# Mutations in an antibody Fv against a CPCC domain protein

The target is a cysteine-rich CPCC domain-containing protein from Paenibacillaceae.

Target sequence: MGYICPVCGYDELEKQPYDEKGNESFEICVCCSFEFGVDDMLYTFETYRMEWLSNGAKWLFDTRRSGNWNADEQLKNIDRIKPMYIPYHRPPKP

Starting Fv, with VH and VL each numbered sequentially: VH: QVQLKESGPDLVQPSQTLSLTCTVSGFSLRRYGIHWVRQPPGKGLEWVGTLRGSETTYYNSALKSRLSISRDTSKNQVFLKLSSLETEDTAMYYCTRDDKGLGGPYYLGYWGQGTSVTVSS VL: DIQMTQTTSSLSASLGDRVTFSCRASQDINDYLNWYQQKPDGTVKLLIFYASSLYSGVPSRFSGSGSGTDYSLTIANLEQEDFATYFCQQFDLFSLTFGSGTKLEIK

Structure prediction before any mutation:
Amino acid sequence: MGYICPVCGYDELEKQPYDEKGNESFEICVCCSFEFGVDDMLYTFETYRMEWLSNGAKWLFDTRRSGNWNADEQLKNIDRIKPMYIPYHRPPKP
Amino acid sequence: QVQLKESGPDLVQPSQTLSLTCTVSGFSLRRYGIHWVRQPPGKGLEWVGTLRGSETTYYNSALKSRLSISRDTSKNQVFLKLSSLETEDTAMYYCTRDDKGLGGPYYLGYWGQGTSVTVSS
Amino acid sequence: DIQMTQTTSSLSASLGDRVTFSCRASQDINDYLNWYQQKPDGTVKLLIFYASSLYSGVPSRFSGSGSGTDYSLTIANLEQEDFATYFCQQFDLFSLTFGSGTKLEIK
Repeated sequence: MGYICPVCGYDELEKQPYDEKGNESFEICVCCSFEFGVDDMLYTFETYRMEWLSNGAKWLFDTRRSGNWNADEQLKNIDRIKPMYIPYHRPPKP
Repeated sequence: QVQLKESGPDLVQPSQTLSLTCTVSGFSLRRYGIHWVRQPPGKGLEWVGTLRGSETTYYNSALKSRLSISRDTSKNQVFLKLSSLETEDTAMYYCTRDDKGLGGPYYLGYWGQGTSVTVSS
Repeated sequence: DIQMTQTTSSLSASLGDRVTFSCRASQDINDYLNWYQQKPDGTVKLLIFYASSLYSGVPSRFSGSGSGTDYSLTIANLEQEDFATYFCQQFDLFSLTFGSGTKLEIK
């Protein structure tokens, strides 16, 4: 089991998105396309997630070719992220 | 304003190493991907490789064994090195910066003007 | 690797015409398709991203459509500056693939 994307719940990330000290991985989620250390400076996880869902929850690089994939089920994985690995939300400043 | 400009030699010999520079302004190399794209005479566009803001690289599989992309952030420069040159490497070379919409895929919104490279003995 | 096919290498048209460019992917690419214009001087510009979204500053006579494996770019009311070469391009994190291009020539 890999690391979990705090935006979309994809659970096979190669690196922890943010370590316990808050350092960004700069990994790009292959599912929702969120780039840790880049997009989080412009968008909240929730704002990015809602737009991704409104666009049909499409994969950036589709590693799942099964018809059984479900975005709502994948989103449940977000609850498994320990708080120390998402220690802050940074909404865009005005 | 976002700008990219390619520079390097216009004539090189087979078996040598091509060294090109993409000089950027108006954005941080730590926040955007830079892509190299080439176009052989009379042919279409061919992706060469990508450097992400993290310095992660992705290379065209056909070129991967001869290709290196790196940067000097303090000089706002991205470098392309292509070794063991062949005449088929003759092309116009472009550097380009990606962007993306909220929740969407990447696209190449900013392009340099290109620099012509001829590989000939 | 995903292959992008533009079977038509050139089209001829007159000012004011409507033209459509076609692009086919070797597999479903989930609308991750962009369209670019290359002028005769070599200048490359983005026109359409995400299959149908018009890039900032691009005239509304350009539009994109399609889904799955089949995509189209349409130019309504051709103007002089529209005579150029048009490339489709699939983008994923690990690679980019361009179609071979379709040149639009004045009739």

All structures and binding changes here are computed predictions, not measurements.

## Step 1: VH S54N

VH S54N is predicted to bind worse than the starting design. The CDR-H2 serine lies against target F26, whereas the asparagine variant cannot be placed reliably on the target. A larger polar side chain may fit poorly beside that ring, and serine stays.

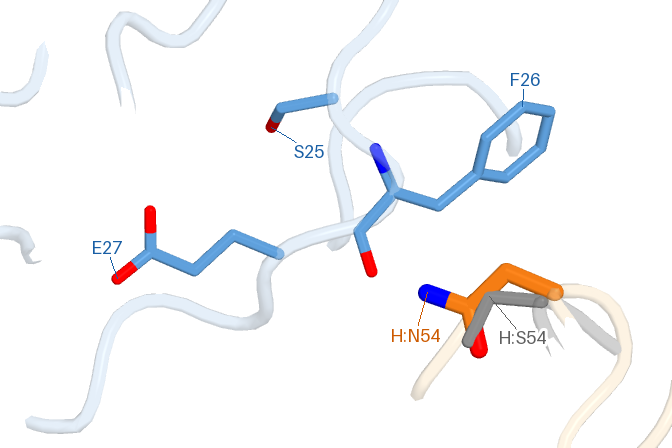
VH S54N overlaid on the earlier pose near target S25, F26 and E27, with the old side chain gray, the new one orange and target residues blue. Here and below, any dashes link polar atoms that lie close in one sampled model; some don't hold up in repeat predictions, and the text doesn't count them.

## Step 2: VH G103V and VL F94L

Together, VH G103V and VL F94L are expected to reduce affinity. In CDR-H3, G103 grazes target Y48, W52 and N55, while F94 in CDR-L3 rests on target V30 and F61. Valine may crowd the site, but the variant's pose is uncertain and the mutations cannot be separated. Neither is kept.

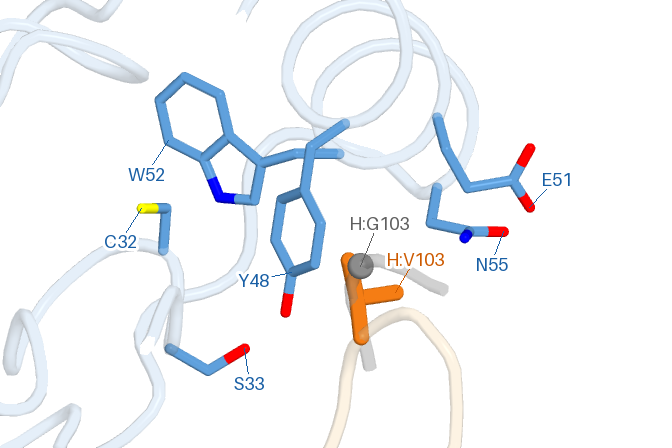
VH G103V among target C32, S33, Y48, W52 and N55.

## Step 3: VH Y106K and VL F94W

With VH Y106K and VL F94W, the Fv is predicted to bind better and becomes the running best. VH Y106 in CDR-H3 packs against target I28 and L60 and hydrogen-bonds to E35; lysine only brushes L60. VL W94 holds no consistent contact in place of those with target V30 and F61, and VL L93 loses target I28. These losses do not explain the improvement.

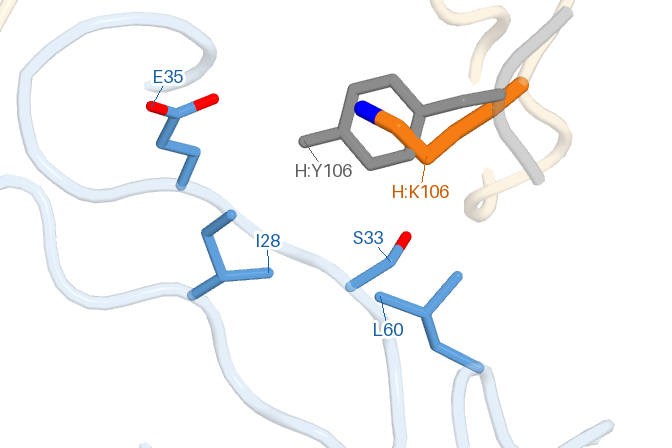
VH Y106K beside target I28, S33, E35 and L60.

## Step 4: VH L102F and VL Y50H

Adding VH L102F and VL Y50H is predicted to stabilize the complex greatly, and both are carried forward. In CDR-H3, phenylalanine retains leucine's contacts with target Y43, Y48 and E51 and also reaches W52. In CDR-L2, histidine gives up tyrosine's packing against target N55 and K58.

Nearby, VH K100 gains target I28, a backbone hydrogen bond to target S33 passes from VH G104 to G101, and VH R31 moves from target M41 to L42. The phenyl ring plausibly suits its aromatic neighbors, though this step alone cannot assign the credit.

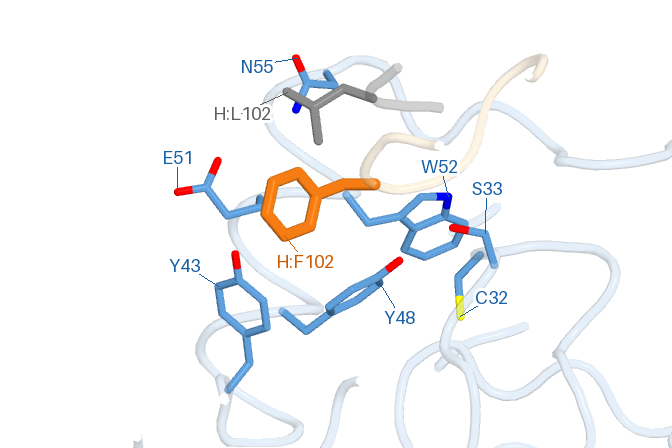
VH L102F near target Y43, Y48, E51 and W52, with the earlier binder overlaid on the variant's pose.

## Step 5: VH S54L and VL Y32W

The variant carrying VH S54L and VL Y32W is predicted to bind far more weakly and is dropped. Leucine loses serine's contact with target F26. In CDR-L1, Y32 hydrogen-bonds to the target W59 backbone and lies against L60 and F61, while tryptophan engages only L60. The pose shifts and brings VH D98 near target E35, a possible source of charge repulsion.

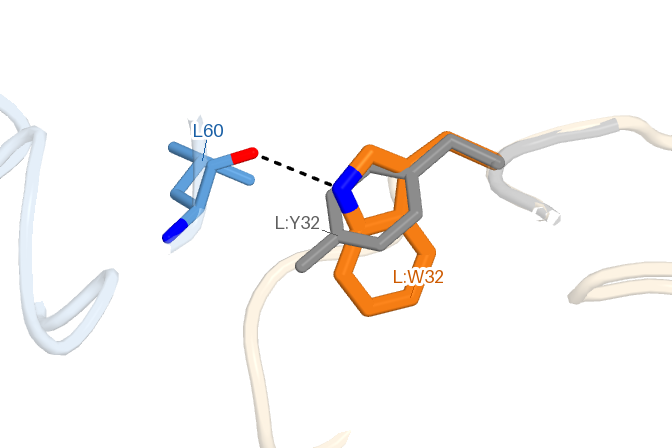
VL Y32W beside target L60, with the earlier binder overlaid on the variant's pose.

## Step 6: VH F102R and VH G103F

VH F102R with VH G103F is expected to reduce affinity sharply. In the running best, VH F102 sits among target aromatics, and the VH G103 backbone hydrogen-bonds to target C32 and S33. The variant has no dependable pose, so a poorly accommodated charge and crowding by the new ring are only possible causes. Both mutations are discarded.

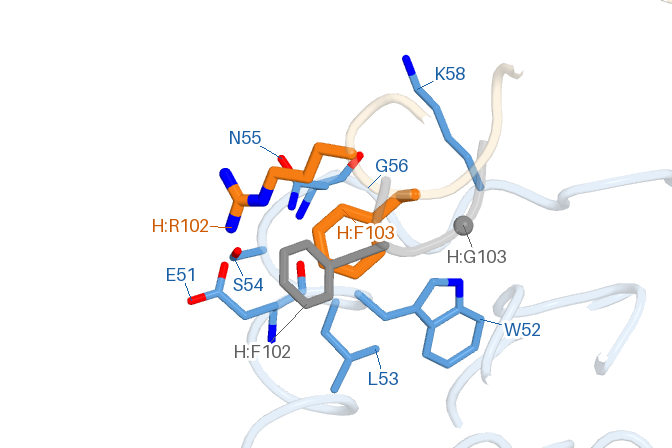
VH F102R and G103F overlaid on the earlier pose near target E51, W52, N55 and K58.

## Step 7: VH R52Y and VH K106Y

Combining VH R52Y with the reversion VH K106Y is predicted to destabilize the complex severely, so neither is retained. R52 in CDR-H2 forms a salt bridge with target E35 and a hydrogen bond to the F26 backbone, and VH K106 rests on target L60. The new contacts cannot be trusted, but an uncharged tyrosine could not reproduce that salt bridge.

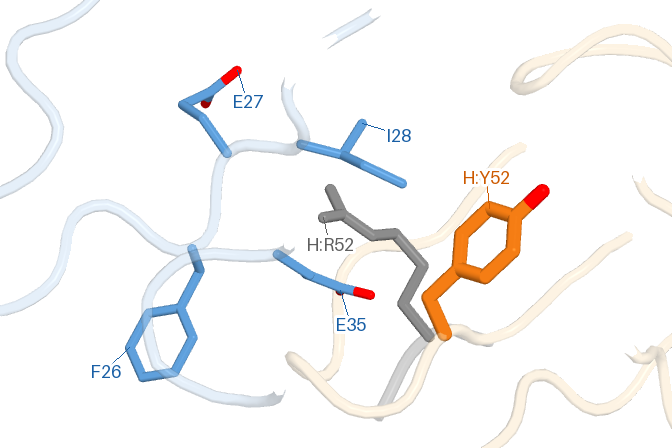
VH R52Y overlaid on the earlier pose near target F26, E27, I28 and E35.

## Step 8: VH F102I

With VH F102I alone, the Fv is predicted to bind much worse. Isoleucine still meets target Y43, Y48, E51 and W52, but VH G104 loses its backbone hydrogen bonds to target K58 and W59. The branched side chain may seat the loop differently from a flat ring, and phenylalanine stays.

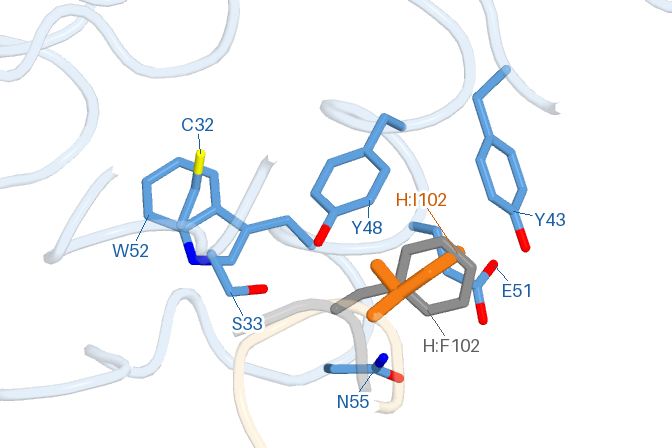
VH F102I among target Y43, Y48, E51 and W52.

## Step 9: VH G101T and VL W94I

The pair VH G101T and VL W94I is expected to reduce affinity substantially and is set aside. The glycine backbone hydrogen-bonds to target S33 and Y48, while the tryptophan skims target I28 and E35. Neither replacement keeps a stable contact, and VH K100 loses target I28. Threonine may disfavor a backbone conformation that glycine adopts easily.

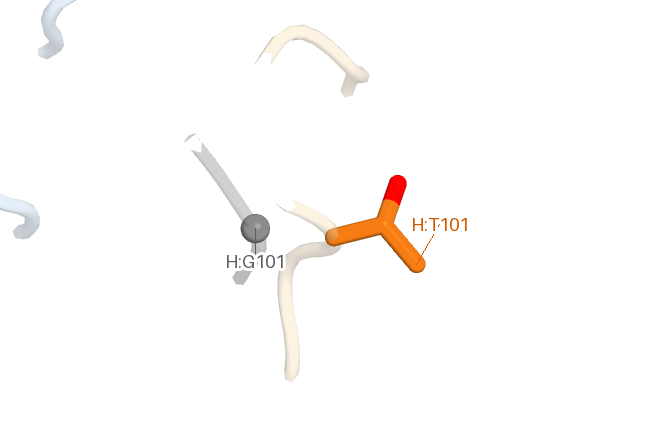
VH G101T, with the earlier binder overlaid on the variant's pose and no target residue close enough to draw.

## Step 10: VH G104T

VH G104T is predicted to destabilize the complex strongly. Glycine pairs its backbone with those of target K58 and W59, whereas threonine makes only glancing contact with S33 and L60. VH K100 and K106 also lose target I28 and L60, respectively. Such close backbone pairing probably leaves little room for a side chain, and glycine is retained.

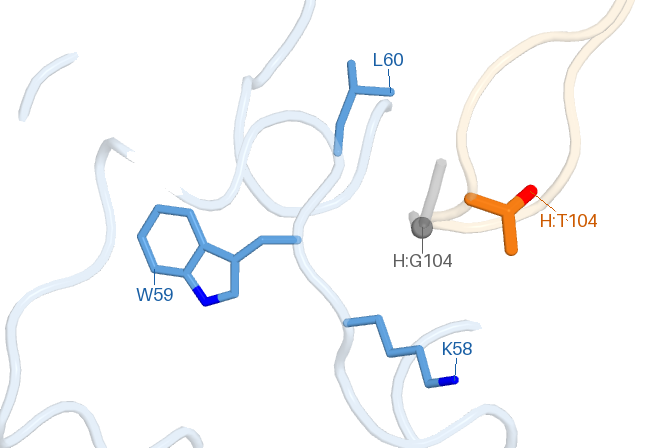
VH G104T beside target K58, W59 and L60.

## Step 11: VH F102R and VL F91Y

An Fv with VH F102R and VL F91Y is predicted to bind far worse, leaving the running best unchanged. VH F102 is well packed against the target, while F91 in CDR-L3 merely grazes target F61. No reliable pose emerges. Arginine is the likelier cause, since it also appears in step 6, but neither step isolates it.

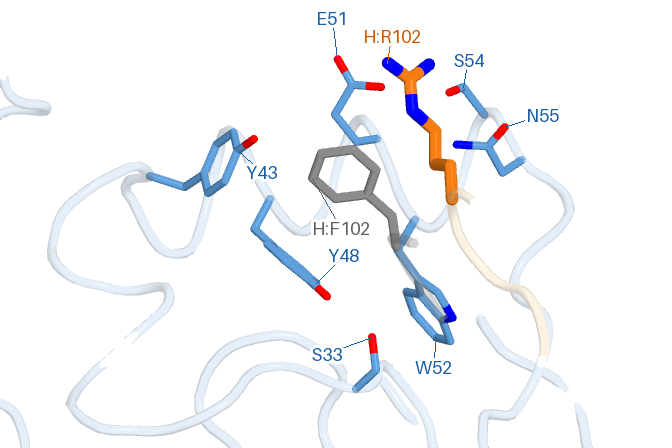
VH F102R overlaid on the earlier pose near target Y43, Y48, E51 and W52.

## Step 12: VL F91Q

The VL F91Q variant is predicted to bind more tightly and becomes the running best. Glutamine, like phenylalanine, has only marginal contact with target F61, but VH K100 gains a hydrogen bond to target Y48. The benefit may be indirect, with the slimmer polar side chain letting CDR-H3 settle.

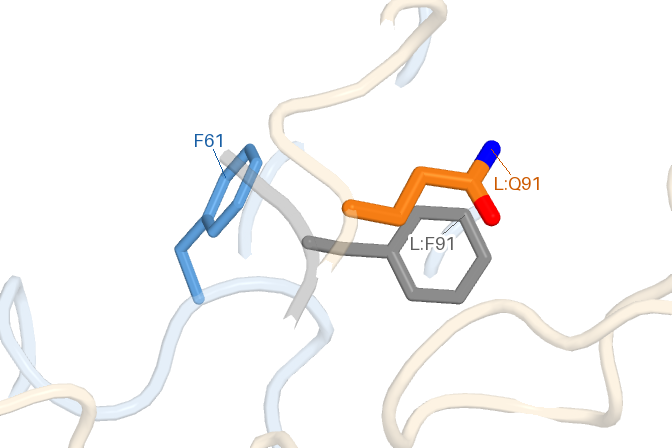
VL F91Q beside target F61.

## Step 13: VH F102L

The reversion VH F102L is expected to reduce affinity greatly and is not kept. Leucine holds target Y43, Y48 and E51 but trades W52 for T47. As the pose shifts, VH K100 loses target I28, and VH G101 and G103 lose backbone bonds to target S33 and C32, respectively. This supports a major role for phenylalanine in step 4. Because isoleucine reaches target W52 and still fares poorly, the ring's shape seems to matter beyond that contact.

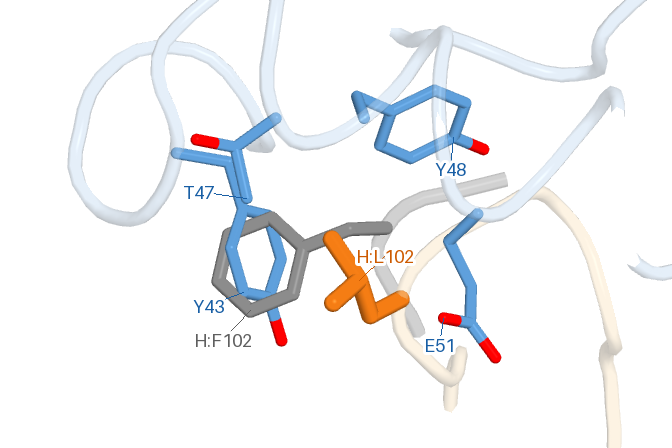
VH F102L near target Y43, T47, Y48 and E51, with the earlier binder overlaid on the variant's pose.

## Step 14: VH G101Y and VL Y32F

With VH G101Y and VL Y32F, the Fv is predicted to bind much more weakly, and both are dropped. VH G101 bonds to target S33, and VL Y32 hydrogen-bonds to the backbone of target W59, L60 and D62. The variant's placement is too uncertain to interpret. Either the added bulk in CDR-H3 or the missing hydroxyl in CDR-L1 could be responsible.

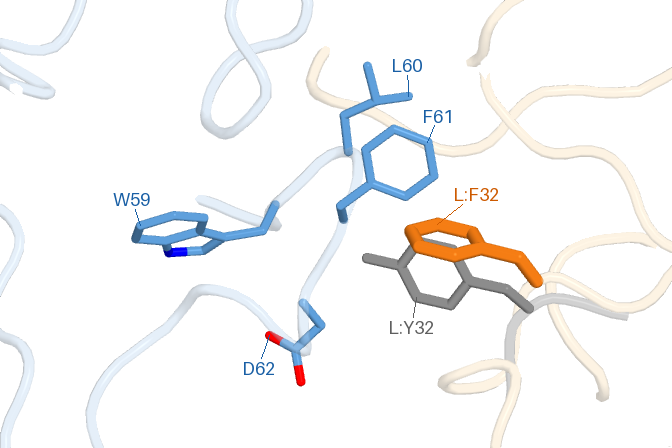
VL Y32F overlaid on the earlier pose near target W59, L60, F61 and D62.

## Step 15: VH K100H

VH K100H is predicted to destabilize the complex markedly, so lysine stays. Lysine lies along target I28 and S33, hydrogen-bonds to Y48 and the S33 backbone, and forms a salt bridge with D39. Histidine keeps only the S33 packing, and VH G101 loses its bond to that residue. Being shorter and mostly neutral, histidine probably lacks both the reach and the charge.

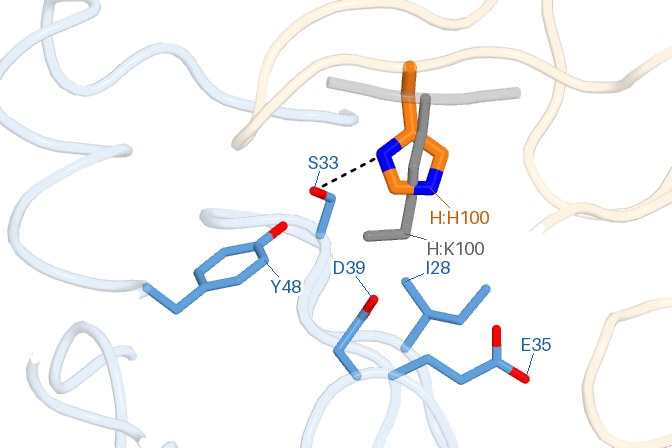
VH K100H among target I28, S33, E35, D39 and Y48.

## Step 16: VH G103A and VH G104Y

VH G103A with VH G104Y is predicted to bind far worse and is not adopted. The glycines' backbone bonds to target C32, S33 and W59 give way to an alanine backbone bond to Y48 and a faint tyrosine contact with S33. The Fv shifts, and new contacts from VH R31 to target E24, G37 and M41 apparently do not compensate.

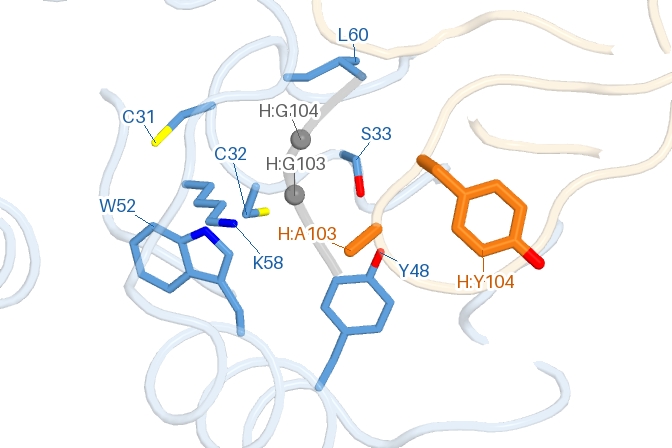
VH G103A and G104Y near target C32, S33, Y48, W52, K58 and L60.

## The resulting design

The best design overall comes from step 12 and carries VH L102F and Y106K with VL Y50H, F91Q and F94W. It is predicted to bind far better than the starting Fv, with a confidently modelled interface.

Final sequence: VH: QVQLKESGPDLVQPSQTLSLTCTVSGFSLRRYGIHWVRQPPGKGLEWVGTLRGSETTYYNSALKSRLSISRDTSKNQVFLKLSSLETEDTAMYYCTRDDKGFGGPKYLGYWGQGTSVTVSS VL: DIQMTQTTSSLSASLGDRVTFSCRASQDINDYLNWYQQKPDGTVKLLIFHASSLYSGVPSRFSGSGSGTDYSLTIANLEQEDFATYFCQQQDLWSLTFGSGTKLEIK

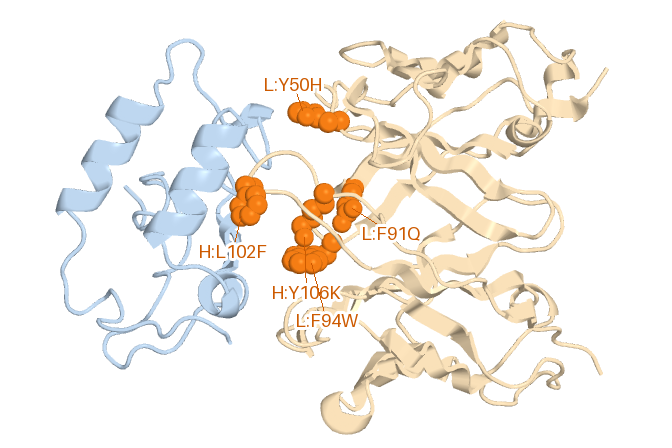
The final complex, with the target pale blue, the binder pale orange and side chains that differ from the start as orange spheres.

## What the predictions favor

The predictions favor an interface centered on CDR-H3. VH 100 suits a long, positive side chain that reaches target D39, and VH 102 suits phenylalanine against target Y43, Y48, E51 and W52. Glycines at VH 101, 103 and 104 appear to let the backbone bond closely with target C32, S33 and W59, although only VH G104 is mutated alone.

Around this loop, the favored design keeps arginine at VH 52 for target E35, a small serine at VH 54 beside target F26, and tyrosine at VL 32 along target W59 to D62. Glutamine is preferred to phenylalanine at VL 91. Support for VH R52 and K106 and for VL Y32, H50 and W94 comes only from paired mutations.

The predictions argue against aliphatic or charged replacements for VH F102, larger side chains at VH 54, loss of the salt bridges, and added bulk at the CDR-H3 glycines that meet the target.